The starting design was a 113-residue nanobody (VHH) modelled against a universal stress protein from Pseudomonadota, where it sat on a mostly helical surface.

Target sequence: MKILLAVDGSKAAQAATKLAAQMAKALAAPPTLVLMHSDAPLMRRVAAELGLDATRKYHEGNSNLALKPSRAVLKRAGVAFEEKTTVGDPAESITKAAKAGKFDLVIMGSHGRTALSSVLLGSVANKVLSQSTVPVLVVR

Starting nanobody sequence: QVQLVESGGGLVQPGRSLRLSCAASGYDYIIVLMAWYRQAPGKQRELVASIFYDGSAKYADSVKGRFTISRDNGKNTVYLQMNSLKPEDTAVYYCNVLPQGYWGQGTQVTVSS

Here is the predicted structure of the unmutated complex.
Amino acid sequence: MKILLAVDGSKAAQAATKLAAQMAKALAAPPTLVLMHSDAPLMRRVAAELGLDATRKYHEGNSNLALKPSRAVLKRAGVAFEEKTTVGDPAESITKAAKAGKFDLVIMGSHGRTALSSVLLGSVANKVLSQSTVPVLVVR
Amino acid sequence: QVQLVESGGGLVQPGRSLRLSCAASGYDYIIVLMAWYRQAPGKQRELVASIFYDGSAKYADSVKGRFTISRDNGKNTVYLQMNSLKPEDTAVYYCNVLPQGYWGQGTQVTVSS
């Protein structure tokens, strides 16, 4: 079983990570778990102001900080995982990675870091559900 | 909610110093890149300085050697130490959390004899 766990460092992403860890420990055979972050691209003007090296450092920094809480959860649970980072629209990147990697399941949080609690689902989760051909588990 | 609050502006004589601060709140994570911009009347807003969470910084040519940007990652707070102020430094100064479009109300810096 191959699971794509998409995170952004939010509380919902941490909840999604905890559920993924519980599932991994409950399965008869350990799943292949890939921990993924997709960082939204900078606007072209902003990237030009920063320059190529600074833009790369910016995206690497964002991904490292987004992955850090989920790394801690998975390591503490004794769950093996691989990491994947991309720069691109998060919903498109998640759905593309899930299909290309022949994943059986996508796990993600219902809301991101800045999503209002009054909305039903965050914009990324909503788009992934509408675009994905792979089953999606959304965690509250 | 995400909020940016600038402070430390004022009216000073040429050659004097000011220290600006900006507290970013409503974030539950470390902000990778913070910056100061300024806008003089009738001019476009310009980047003054930027700083990564590891402390590496970049400056506009017009302020190099006079201004120093710094940050406190634990508080998501960015500072701008402005030394040897000149009349051309007169502007509203804004902090920004790149790349999002979040802006504070700004703080006025006026350098006049």

All structures and binding changes described here were computed, not measured. Residues are numbered sequentially along each chain, not by an antibody scheme.

All three binding loops converged on target Tyr58. In CDR1, Val32 lay against target Tyr58, Gly61 and Asn62, Leu33 against target Leu50 and Tyr58, and Tyr29 against Arg113 in a target loop. In CDR2, Phe52 covered target Ala54, Lys57 and Tyr58, while Asp54 formed a salt bridge and Ser56 a hydrogen bond with that lysine. In CDR3, Leu98 made a backbone hydrogen bond to target Tyr58, and Pro99 rested on target Leu42 and Tyr58. Each design was made from, and compared with, the best one so far, termed the parent sequence.

## Design 1

Val32Tyr/Pro99Leu enlarged two binder residues that both contacted target Tyr58. The model predicted impaired binding, and the mutations were discarded. No reliable pose emerged. Crowding around the target tyrosine was a possible cause, but the two effects could not be separated.

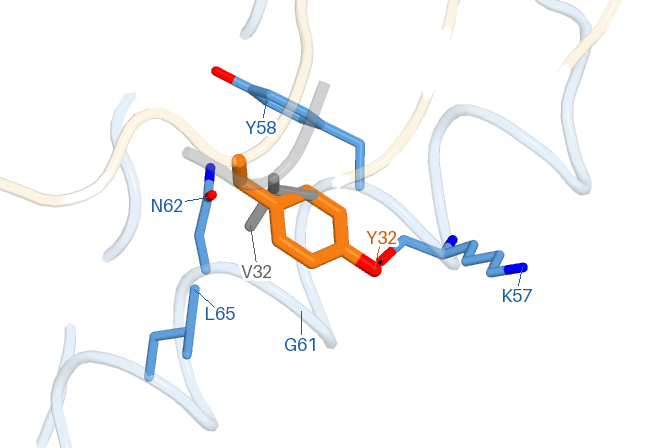
Binder Val32Tyr, with the old side chain in gray, the new one in orange, and target residues including Tyr58, Gly61 and Asn62 in blue. The close-ups each come from a single predicted structure, whose polar contacts are dashed; a bond that most other predictions lack is treated as absent in the text.

## Design 2

Lys58Leu replaced a CDR2 lysine that only grazed target Leu50. This design was expected to surpass the parent sequence in binding and was carried forward. The leucine lightly touched target Leu50 and Ala54, a nonpolar patch that probably suited a hydrophobic neighbor better than a charged one.

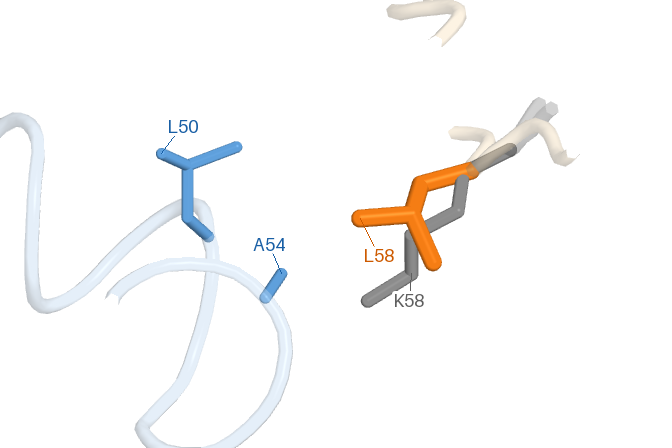
Binder Lys58Leu beside target Leu50 and Ala54.

## Design 3

Leu58Asp put an acid in place of the new binder leucine bordering target Leu50 and Ala54. In silico, it looked like a severe downgrade, so leucine stayed. The variant could not be placed with confidence, plausibly because a carboxylate would shed water beside this patch without gaining a polar partner.

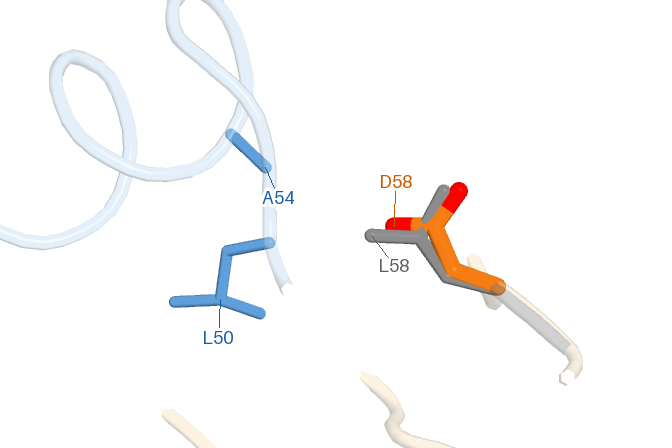
Binder Leu58Asp laid onto the earlier design's pose, with target Leu50 and Ala54.

## Design 4

Tyr29Pro/Val32Ala changed the CDR1 residues that met target Arg113 and target Tyr58, Gly61, Asn62 and Leu65, respectively. The design was predicted to bind far more weakly than the parent sequence and was dropped. Its pose was uncertain. Both mutations removed packing surface, and proline may also have distorted the loop.

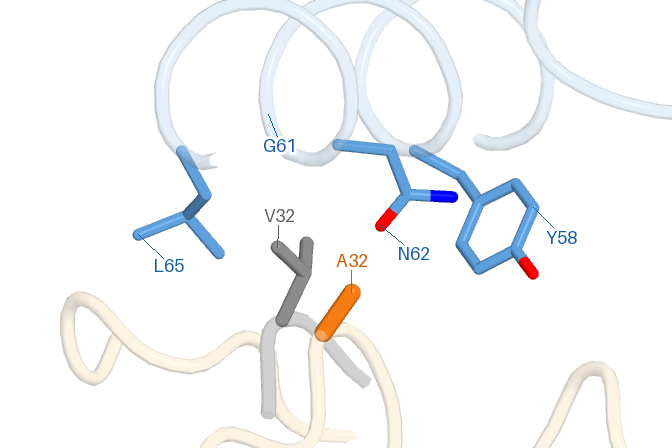
Binder Val32Ala with target Tyr58, Gly61, Asn62 and Leu65.

## Design 5

Phe52Val/Pro99Ile replaced the binder ring covering target Ala54, Lys57 and Tyr58, along with a proline that by then only brushed target Leu42 and Tyr58. Model output indicated greatly impaired binding, and the parent sequence was retained. No dependable pose was obtained. Lost aromatic packing, a bulkier residue in CDR3, or both could have been responsible.

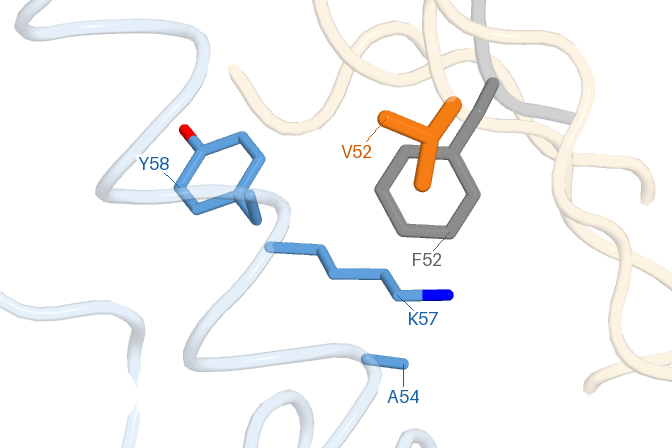
Binder Phe52Val with target Ala54, Lys57 and Tyr58.

## Design 6

Leu98Ile/Gly101Asp altered CDR3, where the leucine contacted target Val46 and Tyr58 and made a backbone hydrogen bond to the latter, while the glycine had no lasting target contact. The variant was expected to outperform the parent sequence, and both mutations were kept.

Binder Ile98 only skimmed target Leu42, Val46 and Tyr58, and Asp101 found no steady partner, but binder Pro99 now settled against target Leu42. The β-branched isoleucine may have reseated the loop, although this design could not assign the gain to either mutation.

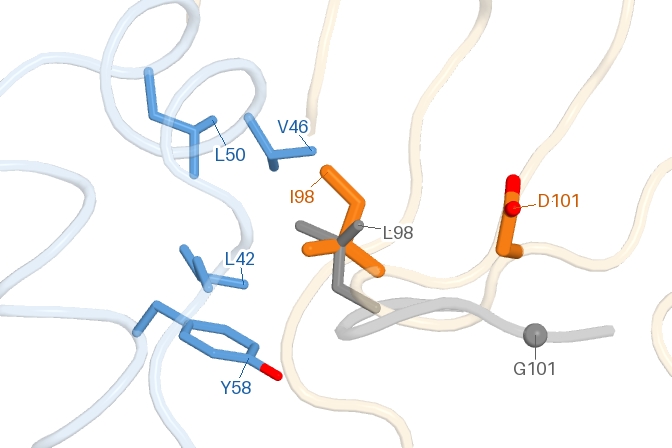
Binder Leu98Ile/Gly101Asp with target Leu42, Val46, Leu50 and Tyr58.

## Design 7

Asp54Gln exchanged the binder's salt-bridge partner of target Lys57 for a longer, neutral amide. Computationally, this appeared to be a major step down, and aspartate was retained. The model gave no trustworthy pose, suggesting that the charge pair had helped to anchor CDR2.

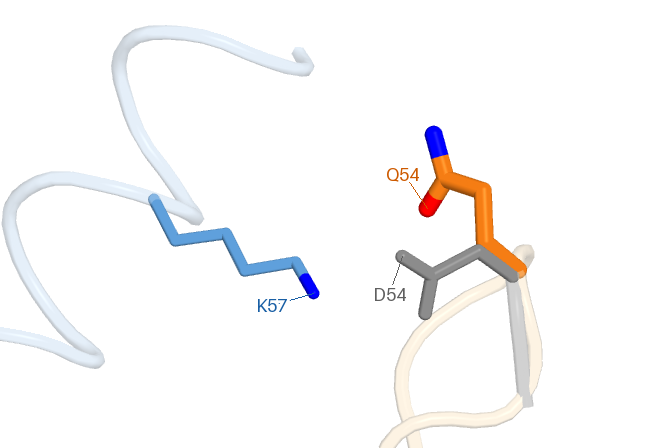
Binder Asp54Gln laid onto the earlier design's pose, with target Lys57.

## Design 8

Phe52Tyr added a hydroxyl to the binder ring lying on target Ala54, Lys57 and Tyr58. Predicted binding was much weaker than that of the parent sequence, and the mutation was rejected. The binding geometry was unresolved. The ring may have fitted too closely against the helix to accommodate or solvate an extra polar group.

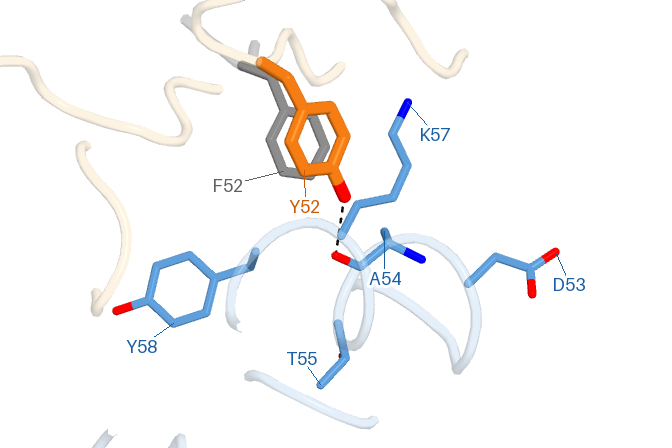
Binder Phe52Tyr with target residues including Ala54, Lys57 and Tyr58.

## Design 9

Ile30Phe/Val32Ile enlarged two CDR1 residues, the first resting on target Leu65 and the second on target Tyr58 and Asn62. The model reported impaired binding, and neither was adopted. Binder Phe30 still met target Leu65, while Ile32 reached target Tyr58, Gly61, Asn62 and Leu65. These broader contacts did not explain the loss, though the added bulk may have strained the fit.

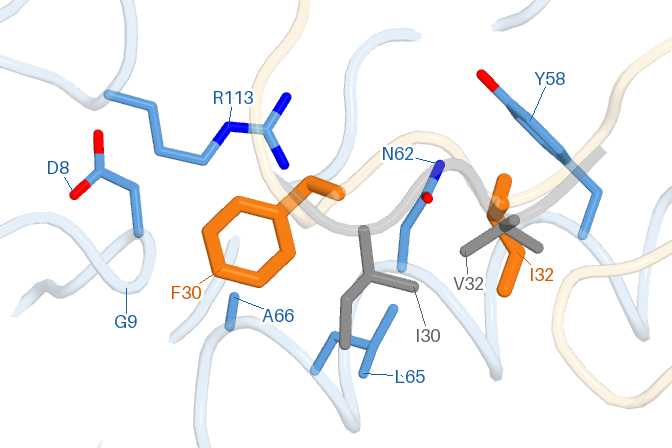
Binder Ile30Phe/Val32Ile with target residues including Tyr58, Asn62 and Leu65.

## Design 10

Leu33Met placed an unbranched side chain where the binder met target Leu50 and Tyr58. The design was expected to fall short of the parent sequence and was set aside. Methionine kept both contacts, but binder Pro99 lost its packing against target Leu42, so the change of shape may have shifted CDR3.

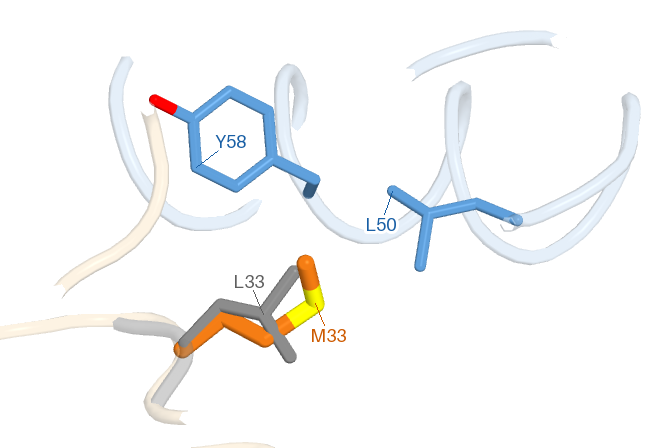
Binder Leu33Met with target Leu50 and Tyr58.

## Design 11

Pro99Gly removed the CDR3 ring that lay against target Leu42. Checked in silico, it looked like an upgrade and became the parent sequence. Glycine made only glancing contact with target Leu42 and Tyr58, but binder Ile98 gained packing against Leu42 and a backbone hydrogen bond to Tyr58. The smaller, more flexible residue probably let its neighbor sit closer to the target.

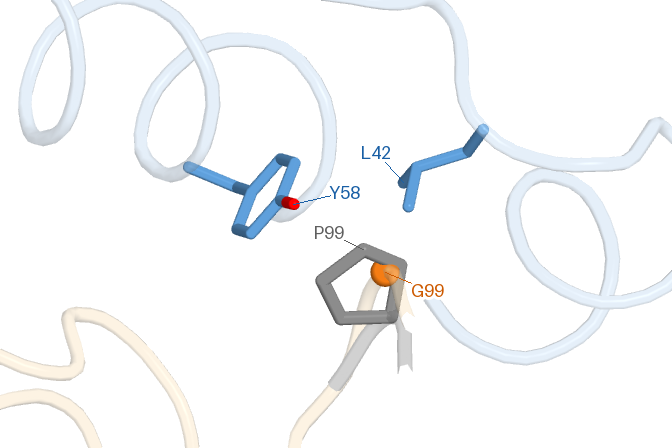
Binder Pro99Gly with target Leu42 and Tyr58.

## Design 12

Gly99Leu added a hydrophobic side chain where the binder glycine lightly touched target Leu42 and Tyr58. This nanobody was computed to bind far more weakly than the parent sequence, so glycine remained. Leucine did pack against target Tyr58, but presumably at the cost of the space or backbone freedom that glycine had provided.

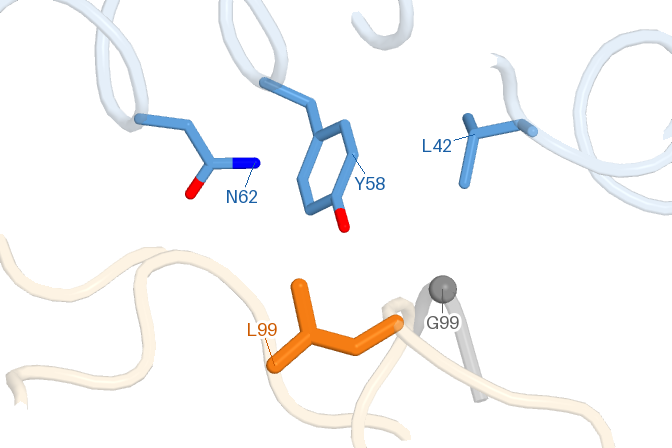
Binder Gly99Leu with target Leu42, Tyr58 and Asn62.

## Design 13

Ile30Phe/Leu58Met changed one binder residue resting on target Leu65 and another just reaching target Ala54. Modelled binding was essentially unaltered, and the parent sequence stood. Phenylalanine kept the Leu65 contact, and methionine engaged Ala54 more fully. Both sites may have tolerated other hydrophobic residues, although opposing effects could also have cancelled.

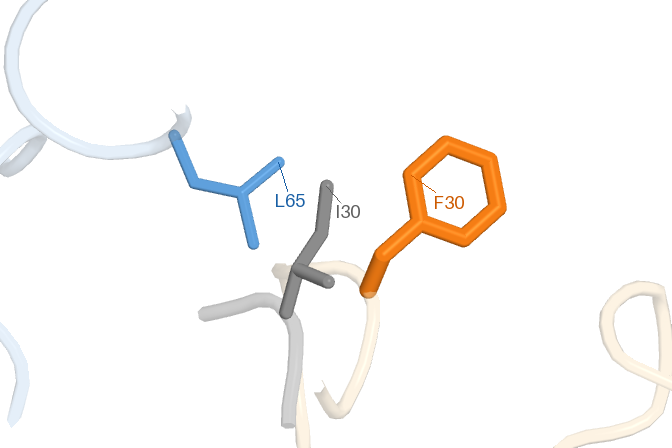
Binder Ile30Phe beside target Leu65.

## Design 14

Asp28Thr neutralized a CDR1 residue in marginal contact with target Arg113. The variant was expected to exceed the parent sequence in binding and was carried forward. Threonine touched the arginine just as lightly, so the contacts did not account for the gain.

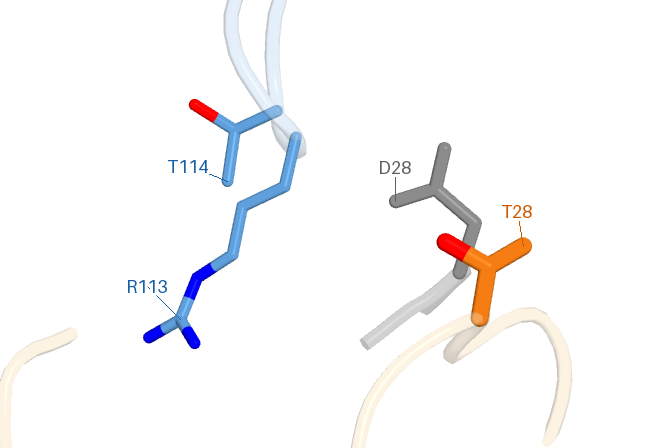
Binder Asp28Thr with target Arg113 and Thr114.

## Design 15

Val32Lys introduced a long, charged side chain where the binder valine fitted against target Tyr58, Gly61 and Asn62. In silico, this was a large downgrade, and valine was kept. Lysine gave up those contacts and met target Leu65 instead. A helical glycine leaves a shallow hollow, which likely suited compact valine better.

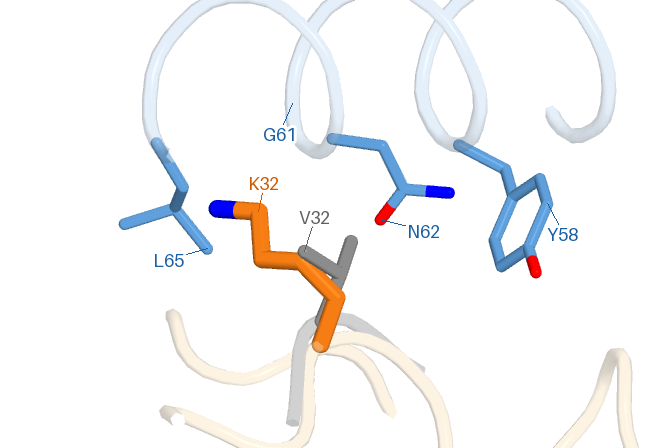
Binder Val32Lys with target Tyr58, Gly61, Asn62 and Leu65.

## Design 16

Ile98Leu restored the original CDR3 residue, replacing an isoleucine that contacted target Leu42, Val46 and Tyr58 and made a backbone hydrogen bond to Tyr58. The design was predicted to bind much more weakly than the parent sequence and was discarded.

Leucine preserved the hydrogen bond but packed against target Leu50 instead, and a backbone hydrogen bond between binder Arg45 and target Arg45 disappeared. This single mutation isolated the value of isoleucine, at least in this background, and suggested that its branching directed it toward target Leu42.

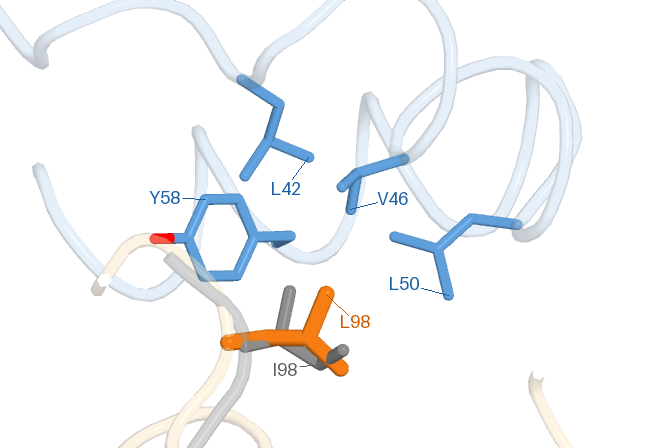
Binder Ile98Leu with target Leu42, Val46, Leu50 and Tyr58.

## Design 17

Leu33Phe substituted an aromatic ring for the binder leucine touching target Leu50 and Tyr58. The model predicted sharply impaired binding, and leucine was retained. The ring kept both contacts, but packing was lost between binder Val32 and target Tyr58 and between binder Ile98 and target Val46, as was the hydrogen bond joining the two chains' Arg45 residues. The larger side chain probably wedged the surfaces apart.

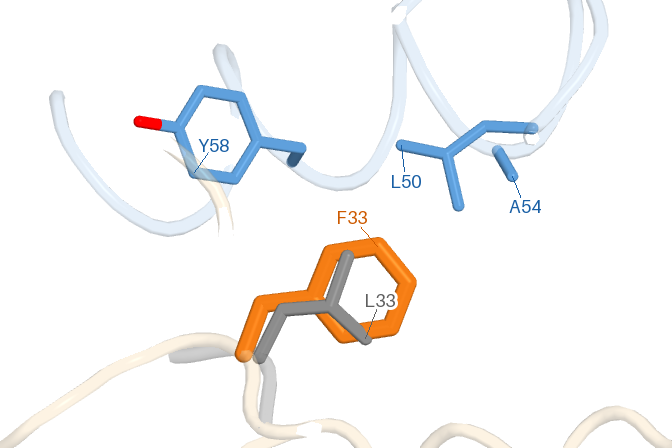
Binder Leu33Phe with target Leu50, Ala54 and Tyr58.

## Final design and target preferences

Design 14 was the best overall, carrying Asp28Thr/Lys58Leu/Leu98Ile/Pro99Gly/Gly101Asp. It was predicted to bind far better than the starting nanobody, through a confidently modelled interface.

Final nanobody sequence: QVQLVESGGGLVQPGRSLRLSCAASGYTYIIVLMAWYRQAPGKQRELVASIFYDGSALYADSVKGRFTISRDNGKNTVYLQMNSLKPEDTAVYYCNVIGQDYWGQGTQVTVSS

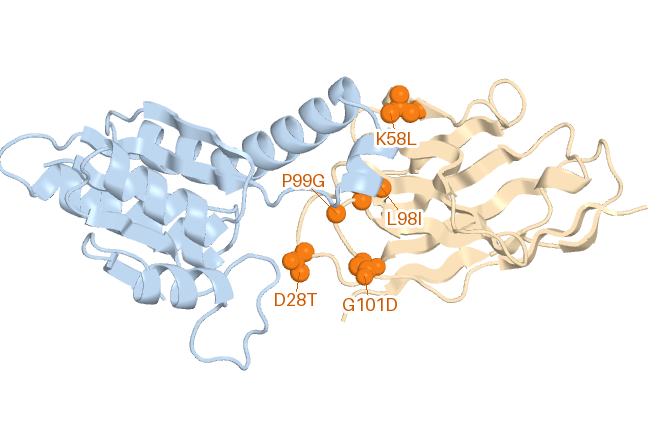
The final complex, with the target in pale blue, the binder in pale orange, and side chains that differ from the start as orange spheres.

The predictions favored a closely fitted hydrophobic surface around target Tyr58, formed on the binder by compact Val32, aliphatic Leu33, the nonpolar ring of Phe52, and β-branched Ile98 beside flexible Gly99. They also favored an acid at binder position 54 to pair with target Lys57, and a nonpolar residue at binder position 58. Threonine was preferred to aspartate at binder position 28 for unclear reasons, while Asp101 was never tested alone.

Further binder contacts completed the modelled interface: Tyr29 with target Arg113 and Thr114, Ile30 with target Leu65, Ser56 with target Lys57, framework Tyr37 and Leu47 with target Glu49, and framework Arg45 with target Arg45. Their individual contributions were not isolated.

On the binder, the predictions argued against lysine at 32, methionine or phenylalanine at 33, an added hydroxyl at 52, a neutral amide at 54, charge at 58, and leucine at 98 or 99. Near target Tyr58, they favored side chains that let their neighbors stay seated over ones that simply added bulk.